This nanobody is designed against an HPt domain-containing protein from a Phycisphaerales bacterium.

Target sequence, possibly one domain of the protein: MGPRPSERDPMTDPKGPAGPIRSEMSSDADMLEIIQMFVDEMPERVAALEDAWRVHDTEALTRVAHQLKGASPGYGYSSVGDAAAILERSLKSADQDLSSVQAQFDHLIDLCSRVVV

Starting nanobody: QVQLVESGGGLVQAGGSLRLSCAASERPSIFYVLGWFRQAPGKEREFVAAISWRSGSTDYADSVKGRFTISRDNNKNTISLQMNSLKPEDTAVYYCAAEYSSDVGLEEKYVEHWGQGTQVTVSS

Modelled complex:
């Protein structure tokens, strides 16, 4: 049931309020349409991550993290790609203890939720 | 959800040709790589060929390079596999597969959608 208790309240989050994450390629007019399509599909990737987390499906988590690691930098979201790579690597060493990767999962979800063109 | 349906399998003599098709039930995301795996009796499923839906870039297993050609038709939501110079060792069930990826890599463990498979039998 649930929204995470860690909603990013400025008073409790040491990083402060998070703003939108714009594409590093947002000034490239030829890329704008495809970047917009990537951003439009991001909620589906987030839902896939959240669903896999809810049911403890480590294989599905690893698959979506791998996909985001591979795709995101090419559309100008290197920070998403980096976070996805960290989660994927952490999942391979977690030995079925998802609590050990909670922070990496939360970070990736946060970044993915804030992407804009 | 995307459904993948293969067609074009059958029996063919060694040295012959066959063309497989895979139809997607709806337009695939431009971020998908689509392609083919095959599984011979008693063997593990192996990669055959892949094509990026967006760019048309391709990749092939070494065992089929020069004999097989993968192509796409964006208007028909299909990919095809032209198989020439067929050998008995090409006998297998061929599976269409789709993976969400920005490159042409197609790895079995990352495939999101599988077809049901179509049998190809190459007789000597």
């Amino acid at each position: 049931m649930g929204p995470r208790p860690s909603e990013r309240d400025p008073m409790t989050d040491p990083k402060g309020p998070a703003g939108p994450i714009r594409s590093e390629m947002s000034s490239d007019a030829d890329m704008l349409e495809i970047i917009q399509m990537f951003v439009d599909e991001m909620p589906e990737r987030v839902a896939a991550l959240e669903d896999a987390w809810r049911v403890h499906d480590t294989e599905a988590l690893t698959r979506v993290a791998h996909q985001l690691k591979g795709a995101s930098p090419g559309y100008g979201y290197s920070s998403v790609g980096d976070a996805a790579a960290i989660l994927e690597r952490s999942l391979k060493s977690a030995d079925q203890d998802l609590s050990s990767v909670q922070a990496q999962f939360d970070h990736l979800i946060d970044l993915c939720s804030r992407v804009v063109v | 959800q995307v459904q993948l349906v293969e067609s074009g399998g059958g029996l063919v003599q060694a040295g012959g040709s066959l063309r497989l098709s895979c139809a997607a039930s709806e337009r695939p995301s431009i971020f998908y790589v689509l392609g083919w795996f095959r599984q011979a009796p008693g063997k593990e499923r192996e990669f055959v060929a892949a094509i990026s839906w967006r760019s048309g870039s391709t990749d092939y297993a070494d065992s089929v390079k020069g004999r097989f050609t993968i192509s796409r038709d964006n208007n028909k939501n299909t990919i095809s596999l032209q198989m020439n110079s067929l050998k008995p060792e090409d006998t297998a069930v061929y599976y269409c597969a789709a993976e969400y990826s920005s490159d042409v890599g197609l790895e079995e463990k990352y495939v999101e959608h599988w077809g049901q498979g179509t049998q190809v039998t190459v007789s000597s």

Residues are numbered sequentially along each chain, not by an antibody scheme. The site is helical. It offers nonpolar and aromatic side chains (Ile34, Met37, Phe38, Leu68, Tyr75), the small Gly70 and Ala71, and polar or charged groups (Glu41, Arg45, Arg63, His66, Gln67). The nanobody meets it mainly through CDR1 and CDR3, with one contact from CDR2.

All structures and binding outcomes here are computed, not measured. Every mutation is in the nanobody, and each mutant is compared with the baseline, the best design up to that point.

## Mutant 1: F31Y

F31Y, in CDR1, is predicted to weaken binding. Phe31 sits against the target's Ile34, Met37, Phe38, Glu41 and Tyr75, a mostly nonpolar patch. Tyrosine adds only a hydroxyl, yet the mutant cannot be placed reliably on the target. The hydroxyl may lack room or a hydrogen-bonding partner.

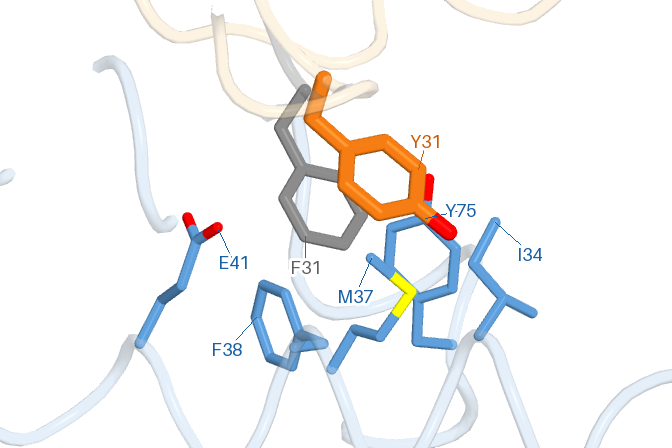
F31Y overlaid on the baseline pose by target Ile34, Met37, Phe38, Glu41 and Tyr75, with the old side chain gray, the new one orange and target residues blue. Each close-up shows one of several predicted models, with close polar atoms joined by dashes; the text follows the consensus of the predictions, so the two can differ.

## Mutant 2: F31N, Y100I

F31N with Y100I ranks worse, and its binding geometry is uncertain. Two aromatic rings go at once: Phe31 from the nonpolar patch, and CDR3's Tyr100 from against target Arg45 and Gln67. Asparagine is small and polar, and isoleucine has no flat face, so either could cost packing.

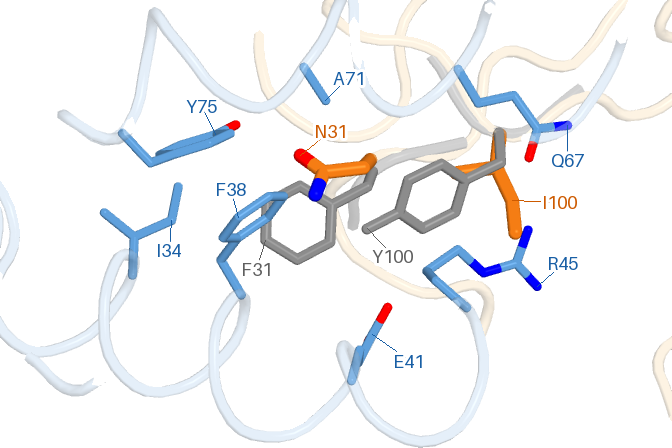
F31N and Y100I overlaid on the baseline pose near target Ile34, Phe38, Arg45 and Gln67.

## Mutant 3: S102T, Y110H

The CDR3 pair S102T and Y110H gives a poorer predicted binder. Ser102 hydrogen-bonds to the backbone of target Gly70 and touches Ala71, while Tyr110 lies against target Arg63 and His66. No dependable pose emerges. Threonine's methyl may crowd the helix, or histidine may cover less surface than tyrosine.

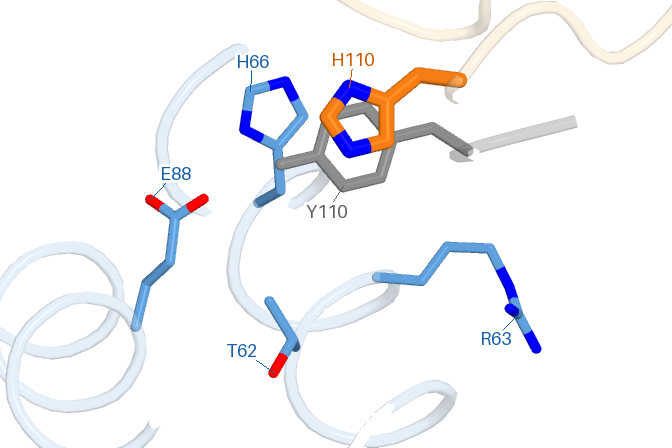
Y110H with target Thr62, Arg63, His66 and Glu88.

## Mutant 4: S29A, I30F

Combining S29A and I30F in CDR1 is predicted to be damaging. Alanine cannot make Ser29's hydrogen bond to target Glu41, and phenylalanine puts a larger, rigid group where Ile30 meets target Ile34 and Met37. With the complex unresolved, lost bonding and added bulk are both plausible causes.

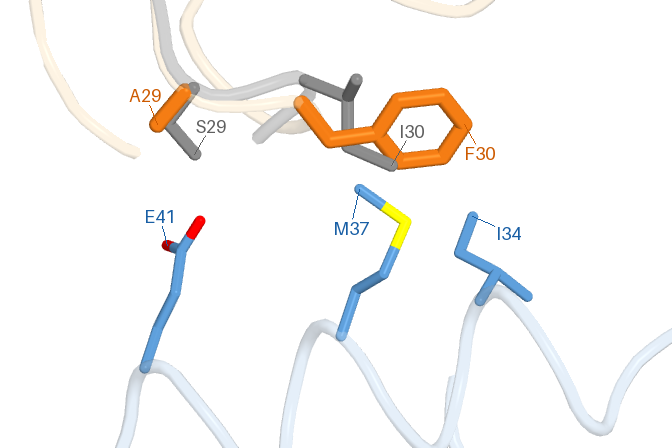
S29A and I30F superimposed on the baseline pose beside target Ile34, Met37 and Glu41.

## Mutant 5: F31G, Y100R

With F31G and Y100R, the nanobody is expected to be a weaker binder, and it finds no clear placement. Glycine removes the whole side chain that covers the nonpolar patch. Arginine brings positive charge to where Tyr100 rests on target Arg45, which may add repulsion.

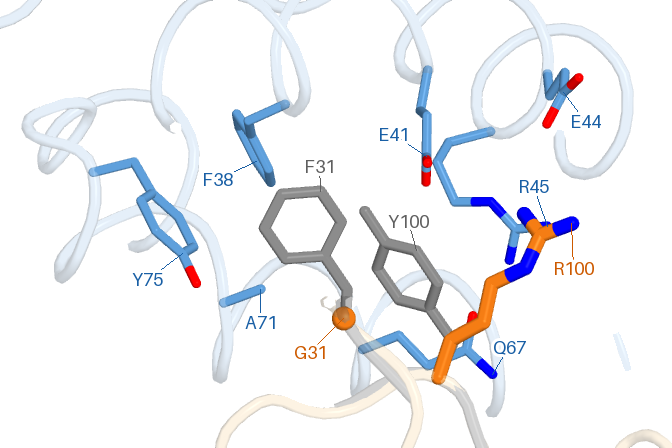
F31G and Y100R overlaid on the baseline pose near target Phe38, Glu41, Arg45 and Gln67.

## Mutant 6: I30V, R54K

I30V plus R54K ranks worse. Ile30 contacts target Ile34 and Met37, and Arg54 in CDR2 also leans on Ile34. Both replacements keep the chemical class but are smaller, so they may thin the packing around Ile34. The modelled pose is too uncertain to confirm this.

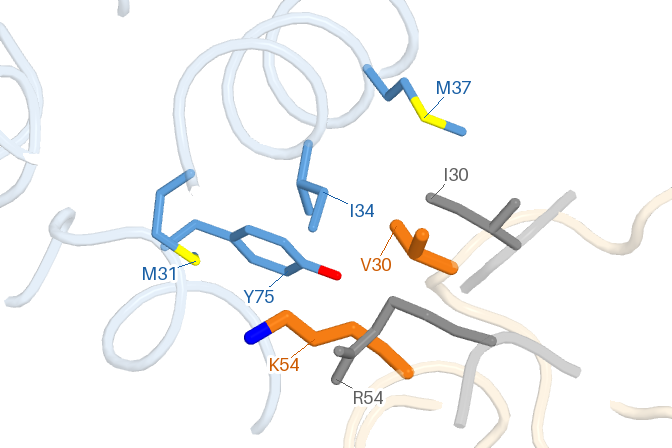
I30V and R54K with target Met31, Ile34, Met37 and Tyr75.

## Mutant 7: F31N, S102K, E112G

Together, F31N, S102K and E112G are predicted to weaken binding. They remove the Phe31 ring, put a long cation in Ser102's place by target Gly70 and Ala71, and delete the CDR3 salt bridge from Glu112 to target Arg45. No convincing complex results, and any of these changes could be responsible.

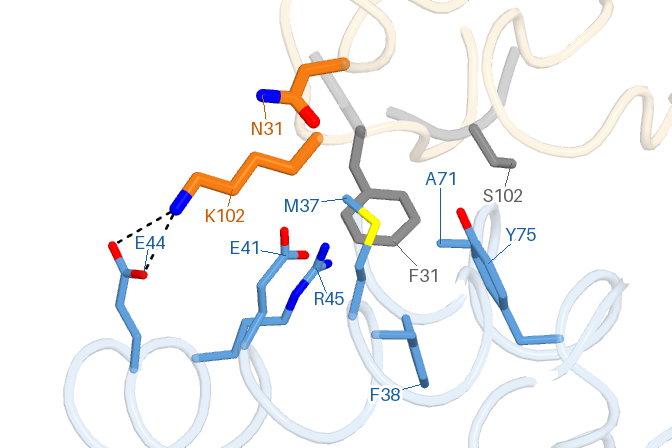
F31N and S102K near target Met37, Phe38, Glu41, Ala71 and Tyr75.

## Mutant 8: S29T, S102Y

S29T and S102Y make a poorer predicted binder, with no trustworthy pose. Threonine retains a hydroxyl that could still reach target Glu41. Tyrosine is the bigger departure, since Ser102 lies close to the target backbone at Gly70, where a ring may not fit. The two effects are not separated.

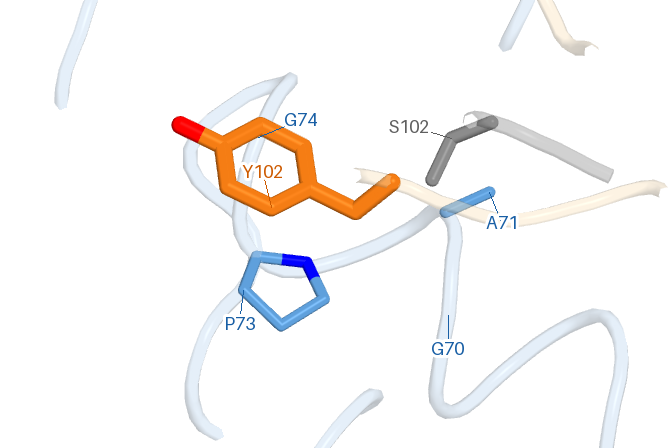
S102Y beside target Gly70, Ala71, Pro73 and Gly74.

## Mutant 9: I30T, Y100H, S102T

The combination of I30T, Y100H and S102T ranks worse and leaves the nanobody's position in doubt. Threonine at 30 brings polarity to target Ile34 and Met37, histidine offers target Arg45 and Gln67 a smaller ring, and threonine at 102 adds a branch near target Gly70. Each could loosen the fit. The starting design remains the baseline.

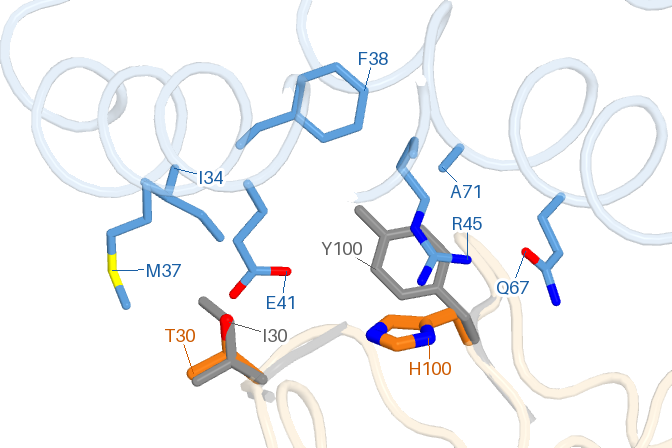
I30T and Y100H overlaid on the baseline pose near target Ile34, Met37, Arg45 and Gln67.

## Mutant 10: Y100W, V111A

Y100W with V111A, both in CDR3, is expected to be a far stronger binder. Trp100 keeps tyrosine's contacts with target Arg45 and Gln67, extends to Phe38, Leu68 and Ala71, and hydrogen-bonds to Glu41. An indole suits this mixed pocket, offering a broad nonpolar face and an NH donor. Position 111 only grazes target Arg63 before and after, so tryptophan is the likelier source of the gain, though it is not tested alone.

Both mutations enter the baseline. In this model the nanobody's Tyr110 backbone and Glu112 hydrogen-bond to target Gln67, while Ser102 touches Ala71 without its earlier bond to Gly70.

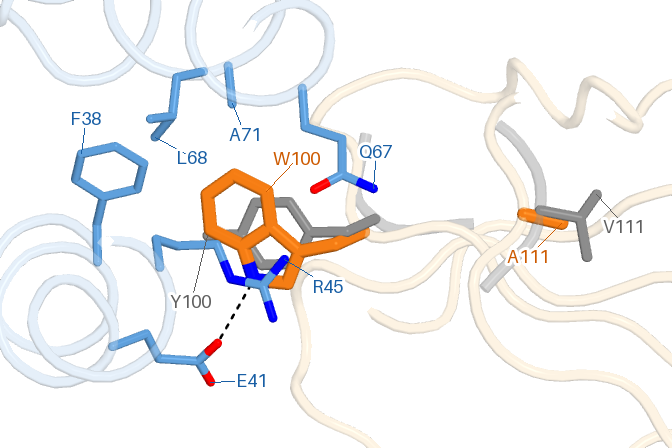
Y100W and V111A with target Phe38, Glu41, Arg45, Gln67, Leu68 and Ala71.

## Mutant 11: S29N, Y110D, A111R

S29N, Y110D and A111R together rank far worse, and the pose becomes unreliable. Asparagine changes the reach of the group that bonds to target Glu41. Aspartate might pair with target Arg63, but it gives up Tyr110's ring against Arg63 and His66, and arginine at 111 adds a like charge near Arg63. Which matters most is unclear.

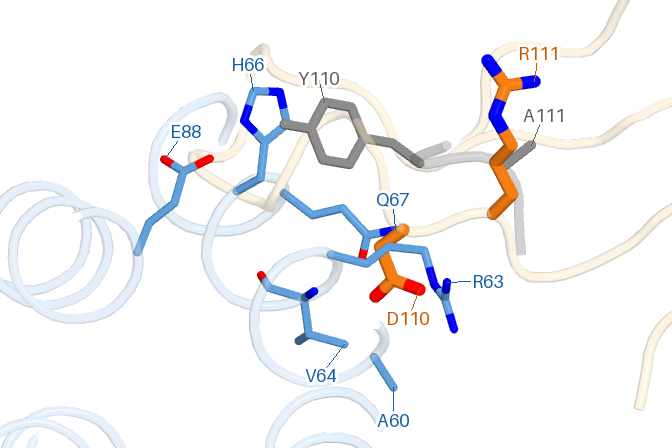
Y110D and A111R overlaid on the baseline pose near target Arg63, His66, Gln67 and Glu88.

## Mutant 12: F31W, Y110H

F31W paired with Y110H is predicted to be highly damaging. Tryptophan may be too large for Phe31's place among target Ile34, Met37, Phe38 and Tyr75. Histidine again shrinks the ring against target Arg63 and His66. The model settles on no firm arrangement, so neither explanation can be checked.

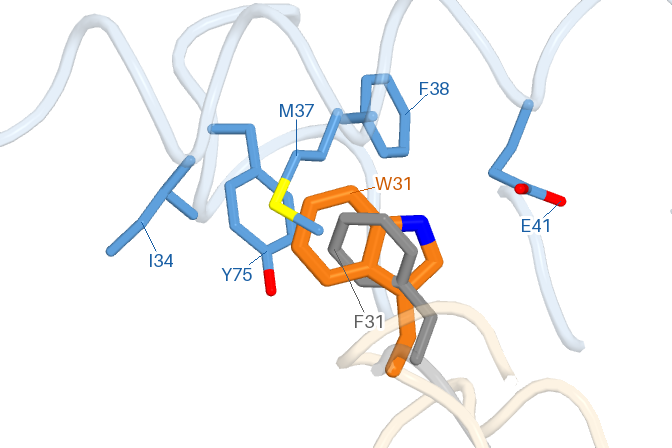
F31W among target Ile34, Met37, Phe38, Glu41 and Tyr75.

## Mutant 13: S29T, E99K, S102R

S29T, E99K and S102R yield a much poorer predicted binder, without a credible pose. Glu99 in CDR3 only brushes target Gln67, but reversing its charge may be unfavorable on a face bearing Arg45 and Arg63. Arginine at 102 may crowd target Ala71, and threonine at 29 may disturb the bond to target Glu41.

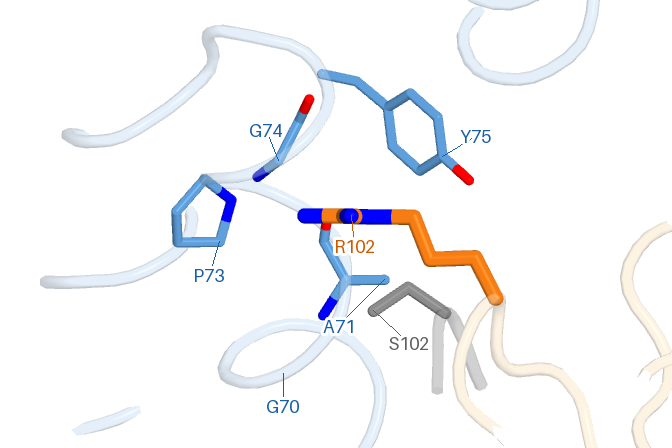
S102R superimposed on the baseline pose by target Gly70, Ala71, Pro73, Gly74 and Tyr75.

## Mutant 14: F31Y

F31Y, now on the Trp100 baseline, ranks far worse. Phe31 has the same target neighbors as before, and adding the hydroxyl again leaves the binding mode undefined. This mutation has now been isolated in two backgrounds, which suggests that the patch around target Phe38 prefers a plain phenyl ring.

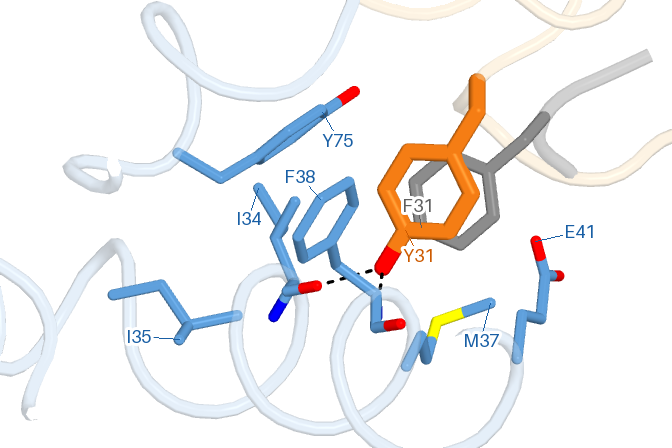
F31Y with target Ile34, Ile35, Met37, Phe38, Glu41 and Tyr75.

## Mutant 15: Y32F, S102G, K109L

Y32F, S102G and K109L are together predicted to strengthen binding. Gly102 trades serine's contact with target Ala71 for a backbone hydrogen bond to target Tyr75, and the nanobody's Glu107 gains a hydrogen bond to target His66. Losing the side chain may let CDR3 settle differently against the helix.

In CDR1, Phe32 loses tyrosine's faint contact with target Arg45, while CDR3 position 109 stays only marginally in touch with target Arg63. These contacts explain little, but credit cannot go to glycine alone. All three mutations are carried forward.

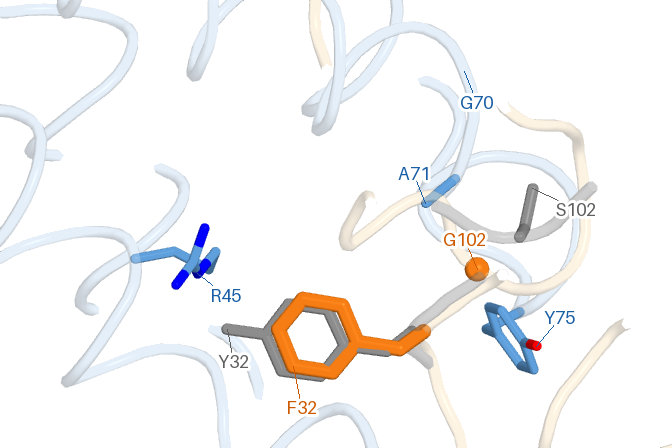
Y32F and S102G with target Arg45, Gly70, Ala71 and Tyr75.

## Mutant 16: E112D

E112D is predicted to be advantageous and is kept. Glu112 forms a salt bridge with target Arg45 and a hydrogen bond with Gln67. Asp112, one methylene shorter, preserves the Gln67 bond but pairs with Arg63 instead. The gain belongs to this single mutation, perhaps because the shorter, less flexible acid fits better between those partners.

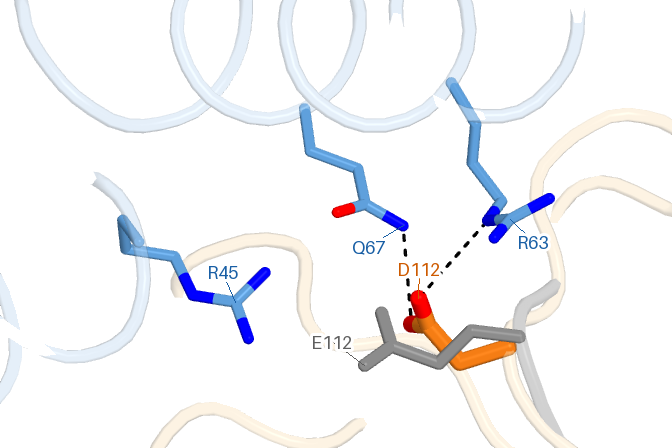
E112D with target Arg45, Arg63 and Gln67.

## The final design

The best design is mutant 16, carrying Y32F, Y100W, S102G, K109L, V111A and E112D. It ranks far better than the start, and its interface is predicted with confidence.

Final nanobody: QVQLVESGGGLVQAGGSLRLSCAASERPSIFFVLGWFRQAPGKEREFVAAISWRSGSTDYADSVKGRFTISRDNNKNTISLQMNSLKPEDTAVYYCAAEWSGDVGLEELYADHWGQGTQVTVSS

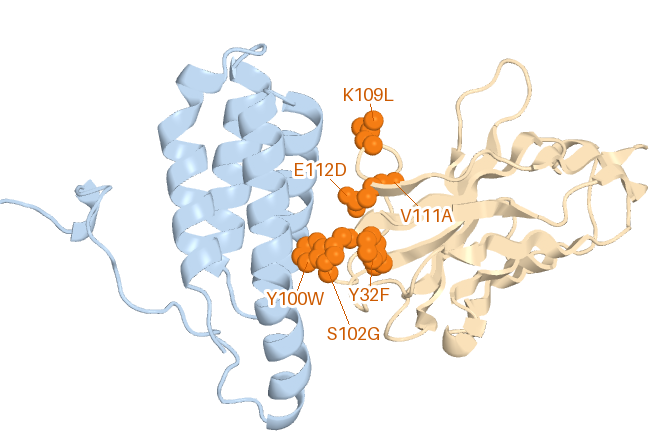
The final complex, with the target pale blue, the nanobody pale orange and side chains that differ from the start as orange spheres.

## What this target wants from a binder

The predictions favor two aromatic anchors that share target Phe38. Phenylalanine at nanobody position 31 covers the patch running from Ile34 to Tyr75. Tryptophan at 100 spans target Arg45, Gln67, Leu68 and Ala71 and hydrogen-bonds to Glu41.

Around these anchors, the favored design keeps Ser29 bonded to target Glu41, Ile30 and Arg54 against target Ile34, and Tyr110 against target Arg63 and His66. Glycine at 102 bonds through its backbone to target Tyr75. Acidic CDR3 residues complete the interface: Glu99 rests on target Gln67, Glu107 bonds to His66, and Asp112, preferred over glutamate, engages Arg63 and Gln67.

The clearest thing to avoid is tyrosine at 31. The predictions also disfavor mutants with other replacements at 31, side chains larger than serine at 102, smaller rings or nonaromatic residues at 100 and 110, or added positive charge in CDR3. Those mutations all came in combinations, so each is a caution rather than an isolated effect.